Nanobody design against a periplasmic heavy metal sensor

The target is a periplasmic heavy metal sensor from Campylobacter iguaniorum.

Target sequence: MRIFIIFFMLFAFAFGDGHKYKHKYIYNNDLSFLDLSQNQQEEIKNILKNYSKKLKHLRELKDDIEDEKEDLFEESEFDKDKFIELQTDYEMTLLSLQAELLAQIHAVLDKKQRKQLSKNLEHWNIR

Starting nanobody, numbered sequentially along the chain: QVQLQESGGGLVQPGGSLRLSCAASGSYFIFDIMGWYRQAPGKQRELVAAISYRQSTNYADSVKGRFTISRDNAKNTVYLQMNSLKPEDTAVYYCTAEDFVTDPQYWGQGTQVTVSS

Backbone model:
């Protein structure tokens, strides 16, 4: 019972029966090794969908943050504290979003599944 | 822990002005929506103004043209400039910020604004 995951091109399936397989980016890792129930698969799919929306939104705000940093550099005095706060807010928001994703996945998984995932945790990121 | 601290309230005569400030402390996050609510005695809490990280604003009809919301994203600080104050603006004003990650609203303790002759 597999989650419908689309791999990077480097991990593309060749089972398309003579058709080129186009890669799509959804996840960095496949969760099929967890033997997820149908309910768990649906919950995780919704969790990942919401995470992807928030991540996209955060990336859009990054453009605004870079514009503010450019404005700071154009001032007659460079306010390094403001520069640091803007970058820190972005980086910590990204980390907090990733931690919230893991917390929501953790809540869906049982004890065995959590143990299995913990062994691969460093590879389970969506960027 | 996120804490919102309002300042700038007080007593003012009708037609006067006040500027409220609210700084978020204990936060390393972007707050997408920050804003102000108010509650007059015996009334329900109502939205006054809100502002997004991208500077998009929304105002209650009762304050349009008199109040201006603004924010400093680097300081996680939101401001409310209140001009042409009326006795009906008398209320406790509460700062809010929306957590980007989990979407709960944080609330300040409130600051009293009193408009009377």
């Amino acid at each position: 019972m597999r989650i419908f995951i689309i791999f990077f091109m480097l991990f593309a399936f060749a089972f398309g029966d003579g058709h080129k397989y186009k890669h799509k980016y959804i996840y960095n890792n496949d969760l099929s090794f967890l033997d997820l129930s149908q309910n768990q698969q649906e919950e995780i799919k919704n969790i990942l969908k919401n995470y992807s929306k928030k991540l996209k939104h955060l990336r859009e705000l990054k453009d605004d943050i870079e514009d503010e940093k450019e404005d700071l550099f154009e001032e007659s005095e460079f306010d390094k504290d403001k520069f640091i706060e803007l970058q820190t807010d972005y980086e910590m928001t990204l980390l907090s979003l990733q931690a919230e994703l893991l917390a929501q996945i953790h809540a869906v998984l049982d004890k065995k599944q959590r143990k299995q995932l913990s062994k691969n945790l460093e590879h389970w990121n969506i960027r | 822990q996120v804490q919102l601290q309002e300042s700038g309230g007080g007593l003012v005569q009708p037609g006067g002005s006040l500027r409220l400030s609210c700084a978020a402390s204990g936060s390393y996050f972007i707050f997408d929506i920050m804003g102000w609510y108010r509650q007059a005695p015996g009334k329900q809490r109502e939205l006054v103004a809100a502002i997004s990280y991208r500077q998009s604003t929304n105002y209650a009809d009762s304050v349009k043209g008199r109040f201006t919301i603004s924010r400093d994203n680097a300081k996680n600080t939101v401001y409310l400039q209140m001009n042409s104050l009326k006795p009906e603006d008398t209320a406790v004003y509460y700062c809010t910020a929306e957590d980007f990650v989990t979407d709960p609203q944080y609330w300040g303790q409130g600051t009293q604004v009193t408009v009377s002759s």

Every structure and every effect on binding described here is a computed prediction, and none has been measured.

Step 1. What happens when D103I replaces an acidic side chain in the nanobody's CDR3 with a branched, hydrophobic one? Result: The substitution is computed to be unfavorable. Neither the starting design nor the variant settles into a reliable position on the target, so no particular contact can be blamed. The starting design remains the parent.

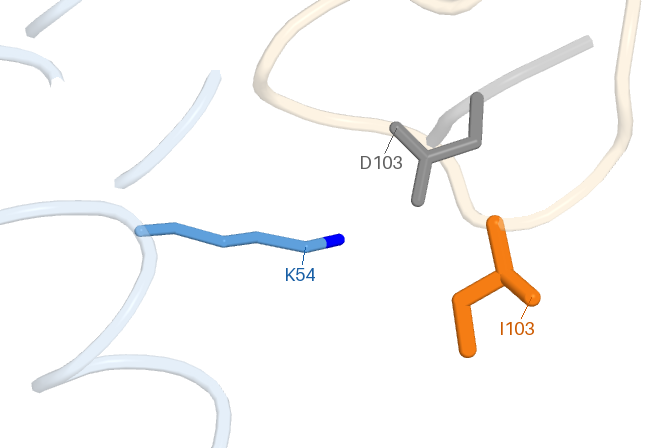
D103I is shown near target K54, with the old side chain in gray, the new one in orange and the target in blue. Throughout, dashed lines are the polar contacts of just the one model drawn; the text goes by what most predictions agree on, which may be fewer bonds.

Step 2. How does the same position respond to D103E, which keeps the negative charge and extends its reach by one carbon? Result: This variant ranks worse than the parent and is dropped. Its placement on the target is also uncertain. Since both isoleucine and glutamate fall behind, the short carboxylate of aspartate may suit this spot, with charge alone being insufficient.

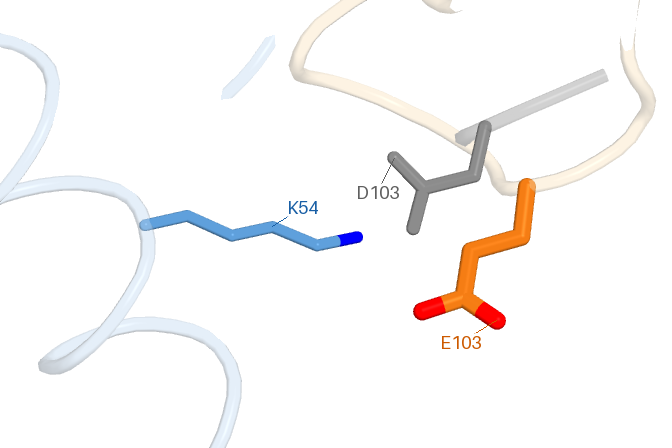
D103E is shown alongside target K54.

Step 3. What comes of I33K/F100L, which puts a positive charge in CDR1 and trades an aromatic ring in CDR3 for leucine? Result: The pair is predicted to be tolerated, ranking about level with the parent. There is still no dependable binding geometry from which to read contacts, and neither substitution is taken forward at this step.

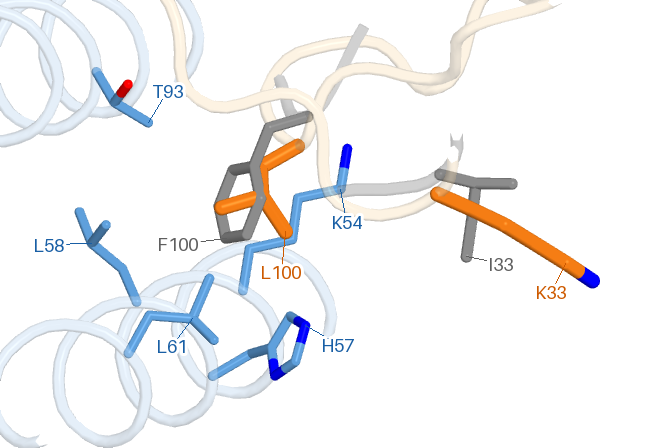
I33K/F100L is shown with target K54, H57, L58, L61 and T93.

Step 4. And what does I33K do by itself? Result: The modelled interaction is essentially unchanged. The new lysine makes no lasting contact with the target, which may be why such a large change in chemistry matters so little. The parent stays as it is.

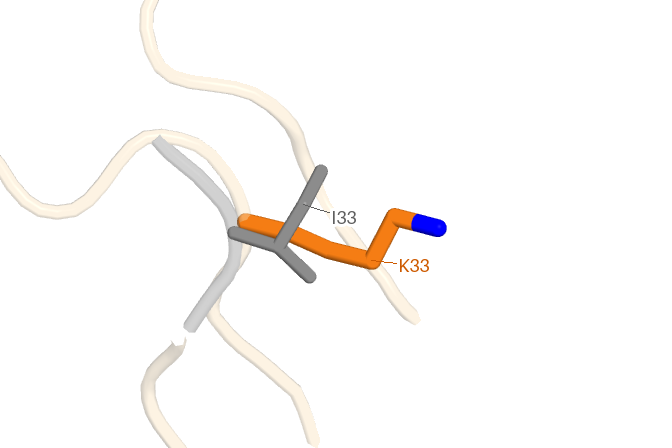
I33K is shown with no target residue near enough to be drawn.

Step 5. What is the effect of Y28I/I30Y/V101G, which swaps the aromatic and aliphatic positions in CDR1 and removes a side chain from CDR3? Result: The combination is expected to hurt binding and is set aside. Glycine offers no side chain for packing and makes a loop more flexible, which could be a cost. With the docking uncertain before and after, however, the loss cannot be traced to any one substitution.

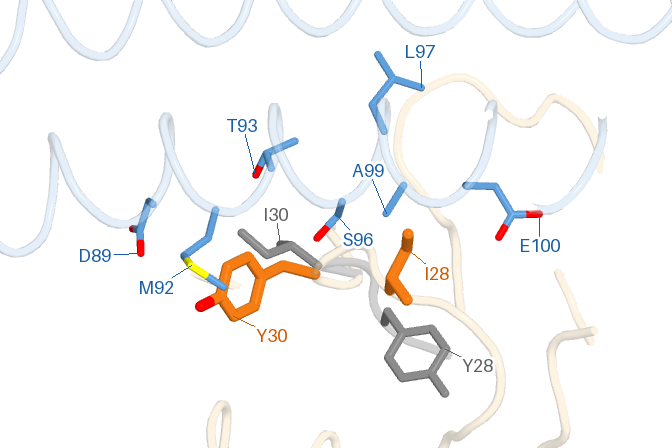
Y28I and I30Y are shown with the old binder laid onto the new pose, near target D89, M92, T93, S96, L97 and E100.

Step 6. How does the nanobody fare with D32N/Y53F, which neutralizes a charge in CDR1 and takes a hydroxyl off a ring in CDR2? Result: It ranks worse, and the parent is kept. Both substitutions preserve shape while altering the capacity for hydrogen bonds, so a polar group may matter at one of these positions. Neither design is placed firmly enough to show which.

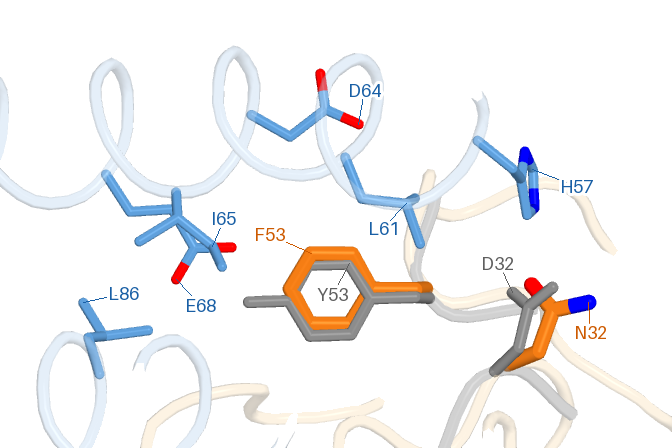
D32N/Y53F is shown with target H57, L61, D64, I65, E68 and L86.

Step 7. What about Y28L/F29Y/D103T, which makes binder position 28 aliphatic, adds a hydroxyl at 29 and removes the charge at 103? Result: The modelled interaction gets weaker, so the set is discarded. The nanobody again lacks a trustworthy position on the target. The outcome agrees with the earlier losses on replacing binder D103, although the CDR1 substitutions could be just as responsible.

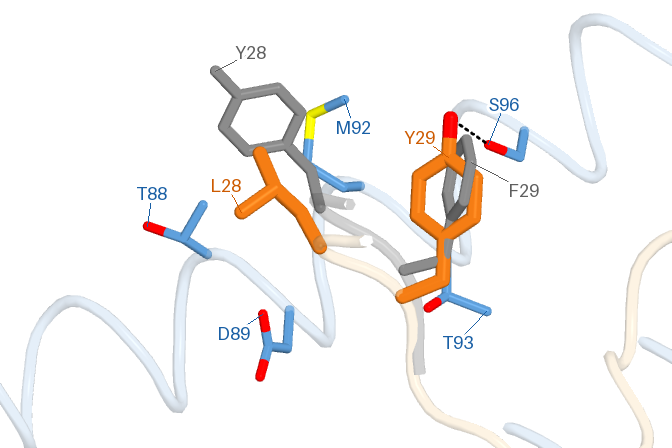
Y28L and F29Y are shown with target T88, D89, M92, T93 and S96.

Step 8. What follows from I30L/Y53K/R54K, which reshapes a hydrophobic side chain in CDR1 and places consecutive lysines in CDR2? Result: These substitutions are predicted to be damaging and are not kept. Y53K is the most drastic chemically, replacing a broad ring with a flexible, charged chain. The complex remains too poorly defined to tell whether that is the cause.

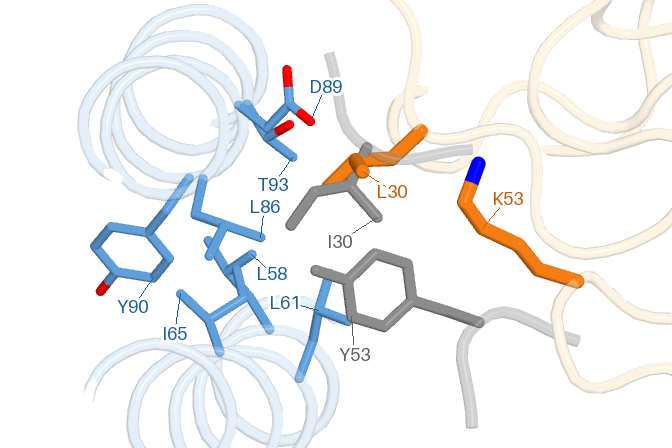
I30L and Y53K are shown with target L58, L61, I65, L86, D89, Y90 and T93.

Step 9. What does Y28R do, putting a long, basic side chain in place of a CDR1 tyrosine? Result: It is computed to be about neutral. Arginine can pair with acidic residues, and this target has many, but no convincing binding arrangement appears. The starting design is still the parent.

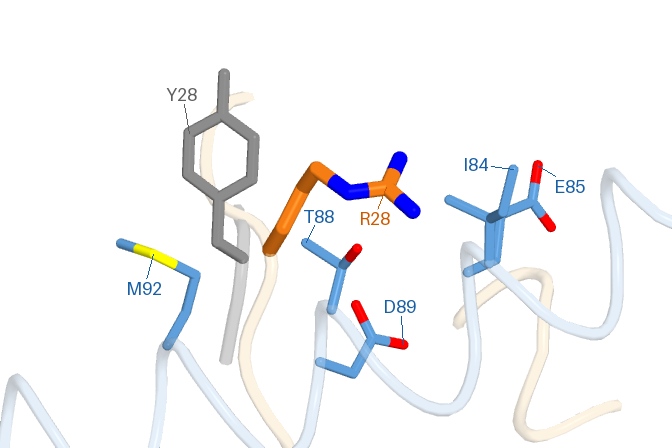
Y28R is shown with target I84, E85, T88, D89 and M92.

Step 10. How does Y28V/I30R/I33K perform, with a small side chain at binder position 28 and basic ones at 30 and 33? Result: The combination is computed to be favorable and becomes the parent. The nanobody now takes up a defined position against the target's helices. The backbone of binder V28 forms a hydrogen bond to target D89, while binder R30 lies against target T93 and hydrogen-bonds to target S96. Arginine suits such a patch because its long stem can pack while its tip reaches a hydroxyl. Binder K33 has no persistent contact, and I33K alone was neutral in step 4. The gain therefore probably involves V28, R30 or both, but their shares cannot be separated.

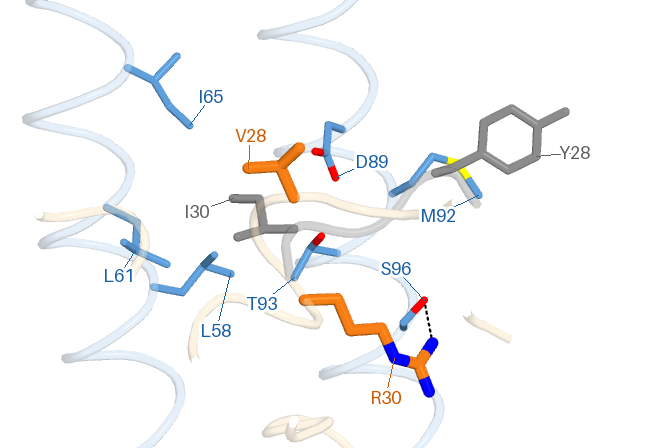
Y28V and I30R are shown with target L58, L61, I65, D89, M92, T93 and S96.

Step 11. What happens when F29L exchanges a flat ring in CDR1 for a smaller, branched side chain? Result: The modelled interaction gets stronger, and L29 is carried forward. Binder F29 rested against target L61, I65, L86 and D89. Leucine keeps L61, I65 and D89, touches Y90 in place of L86, and adds a hydrogen bond from its backbone to D89. A likely reading is that leucine still satisfies this largely hydrophobic patch while letting the loop sit better against the target's carboxylate.

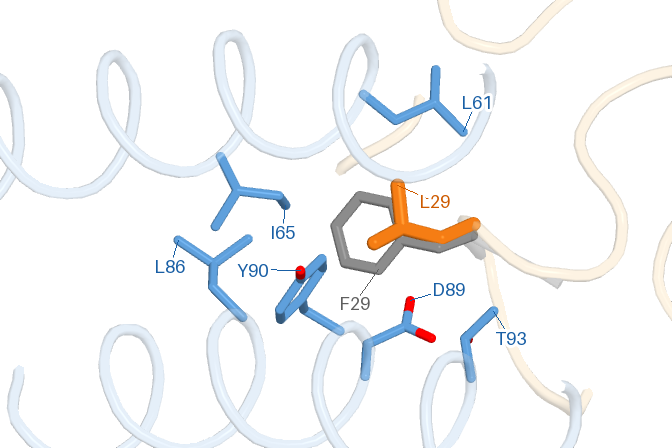
F29L is shown with target L61, I65, L86, D89, Y90 and T93.

Step 12. How much changes when Y53V shrinks the CDR2 tyrosine to a valine? Result: The substitution is predicted to be tolerated, with no clear gain, so the parent keeps Y53. The tyrosine packs against target L61 and D64 and hydrogen-bonds to target E68, whereas valine reaches only L61. Next door, binder R54 loses its packing against target D64 and its hydrogen bond to the backbone of target E60. The contacts alone do not explain the level outcome, which suggests that these particular CDR2 interactions are dispensable.

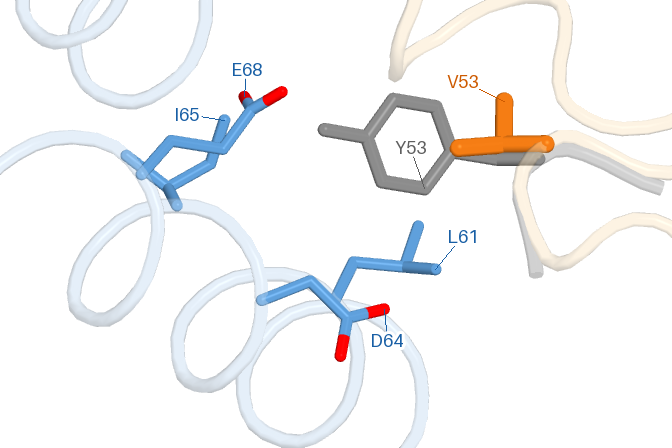
Y53V is shown with target L61, D64, I65 and E68.

Step 13. What does F100L/P104R do in CDR3, where it replaces a phenylalanine with leucine and a rigid proline with arginine? Result: The pair is expected to help, and both substitutions enter the parent. Binder L100 packs against target K54, H57 and L58 as the phenylalanine did, but gives up the contact with T93 and a backbone hydrogen bond to K54. Binder T102 also stops packing against target E100, and position 104 has no stable contact either way. The contacts thus do not account for the gain. Leucine may fit more easily, or removing proline may relax the loop, but neither substitution is tested alone.

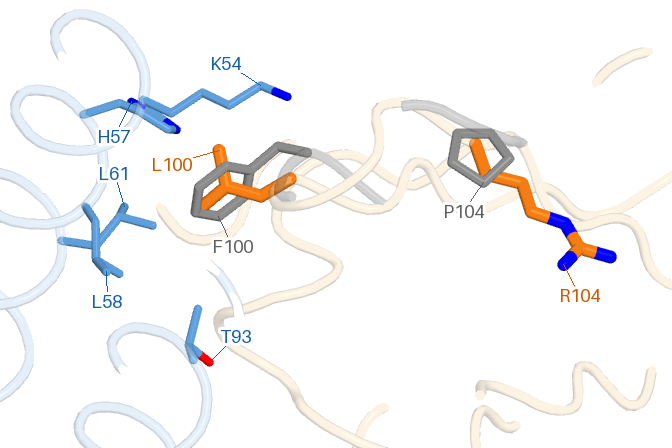
F100L/P104R is shown with target K54, H57, L58, L61 and T93.

Step 14. What is the outcome of S27P/L29F/D32A, which removes polar side chains from CDR1 and restores its phenylalanine? Result: The set is predicted to be severely damaging and is rejected. Binder S27 hydrogen-bonded to target D89 and T93, which proline only grazes. Binder D32 hydrogen-bonded to target H57 and packed against L61, while alanine holds no steady contact, and neither does F29. Binder V28 loses its backbone bond to D89, and binder R30 leaves T93 and S96 for salt bridges with target E85 and D89. Those new charge pairs apparently cannot make up for the loop's lost anchors. F29 packed against the target after step 10, so it is unlikely to be the whole problem.

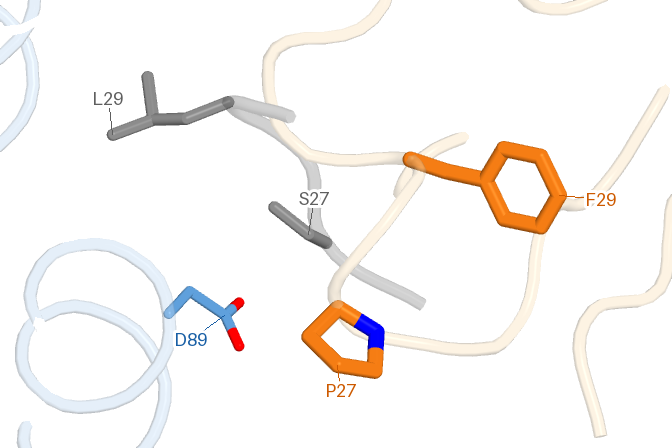
S27P and L29F are shown near target D89, with the old binder laid onto the new pose.

Step 15. What difference does Q55G make by removing a polar side chain from CDR2? Result: The variant ranks about the same as the parent and is not adopted. Neither glutamine nor glycine engages the target consistently, so there seems to be little to gain or lose here.

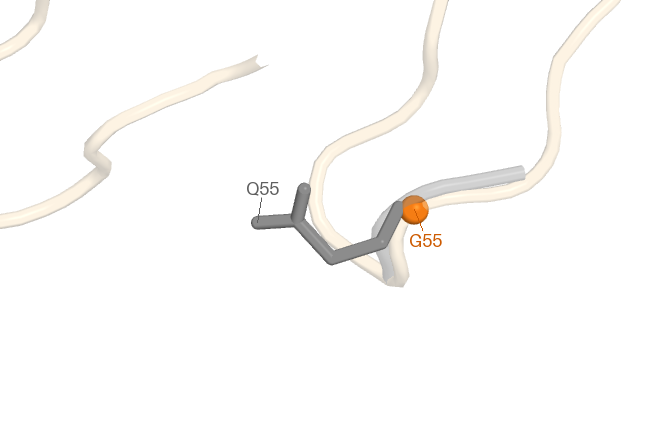
Q55G is shown with no target residue within drawing range.

Step 16. How does D32S/Y53F/T102P fare, with a shorter side chain in CDR1, one less hydroxyl in CDR2 and a proline in CDR3? Result: The modelled interaction gets much weaker, and the parent stands. In the parent, binder D32 hydrogen-bonds to target H57, binder Y53 does so to target E68, and binder T102 only brushes target K54 and E100. The variant has no reliable placement at all. Step 12 showed that the bond to E68 can be spared, which points toward the loss of D32 or a proline distorting CDR3, without isolating either.

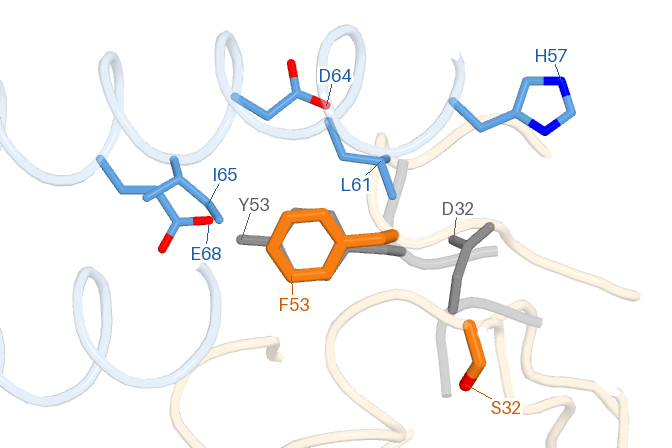
D32S and Y53F are shown with target H57, L61, D64, I65 and E68.

Step 17. What happens when S52N puts a somewhat larger polar group in CDR2? Result: The effect is computed to be about neutral, and the parent keeps S52. Neither side chain stays in contact with the target. Binder R54 loses its packing against target L61 at no evident cost, another sign that this loop has some leeway.

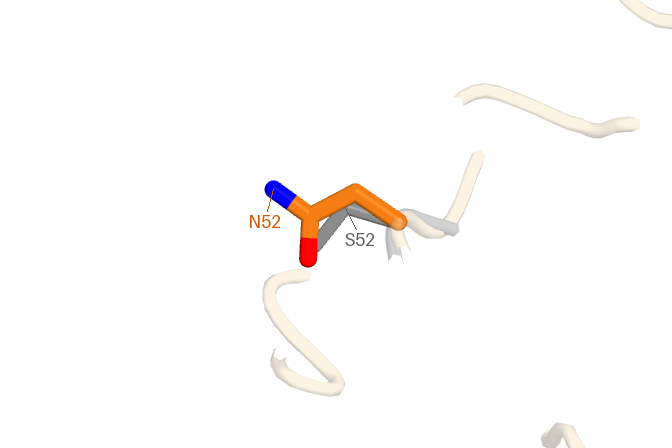
S52N is shown with no target residue close enough to appear.

Step 18. What does D32Y do, replacing a short CDR1 acid with a large aromatic side chain? Result: It ranks far worse and is discarded. Tyrosine keeps neither the aspartate's hydrogen bond to target H57 nor its packing against target L61, and the nanobody shifts. Binder S27 loses its bonds to target D89 and T93, and binder V28 loses its backbone bond to D89. In the new position, binder R30 packs against target I65 and forms a salt bridge with E68, and binder F31 meets target L58. As a single substitution, this shows that position 32 matters to the prediction. Added bulk, the missing carboxylate or both may be responsible, and every other variant that replaced D32 also ranked worse.

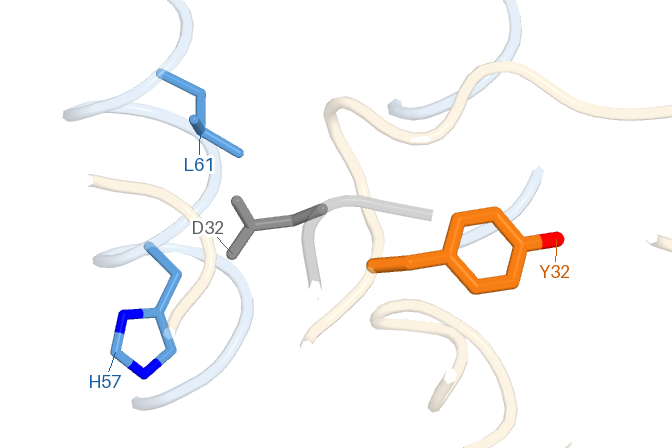
D32Y is shown with target H57 and L61.

The best design overall is the parent from step 13, carrying Y28V/F29L/I30R/I33K/F100L/P104R. It ranks far better than the starting nanobody, and its interface is predicted with confidence.

Final sequence: QVQLQESGGGLVQPGGSLRLSCAASGSVLRFDKMGWYRQAPGKQRELVAAISYRQSTNYADSVKGRFTISRDNAKNTVYLQMNSLKPEDTAVYYCTAEDLVTDRQYWGQGTQVTVSS

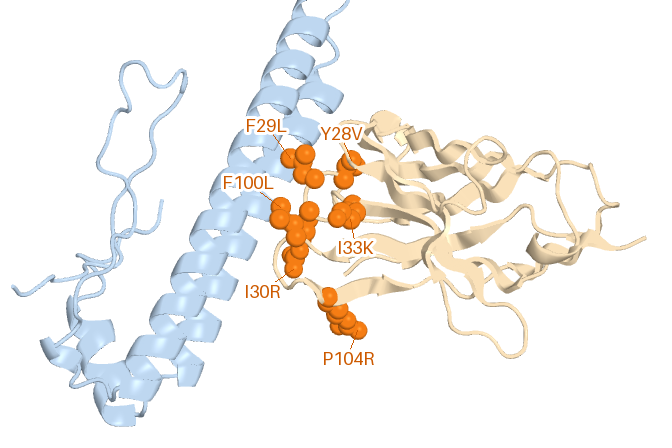
The whole final complex is shown with the target in pale blue, the binder in pale orange and the side chains that differ from the start as orange spheres.

What, then, does this target want from a binder? The predictions favor a CDR1 that combines hydrophobic packing with well-placed hydrogen bonds. At binder position 29, leucine is preferred to phenylalanine against target L61, I65 and Y90. Target D89 takes hydrogen bonds from binder S27 and the backbones of V28 and L29, while target T93 and S96 are met by binder R30. Position 32 favors a short aspartate that can bond to target H57.

In CDR3, the favored design packs binder L100 against target K54, H57 and L58, and binder V101 against target S96, L97 and E100. Target K54 also bonds to the V101 backbone and forms a salt bridge with binder D103, where aspartate outranked both isoleucine and glutamate in the starting design. CDR2 appears more forgiving. Binder Y53 and R54 cover target L61 and D64, with tyrosine reaching E68 and arginine pairing with D64, yet valine at 53, asparagine at 52 and glycine at 55 are each tolerated.

The predictions argue against replacing binder D32, especially with a bulky ring, and against changing D103. Prolines at 27 and 102 call for caution, although each appeared only alongside a substitution of D32. New salt bridges are not expected to help when they come at the price of pulling CDR1 from its hydrogen bonds with target H57, D89 and T93.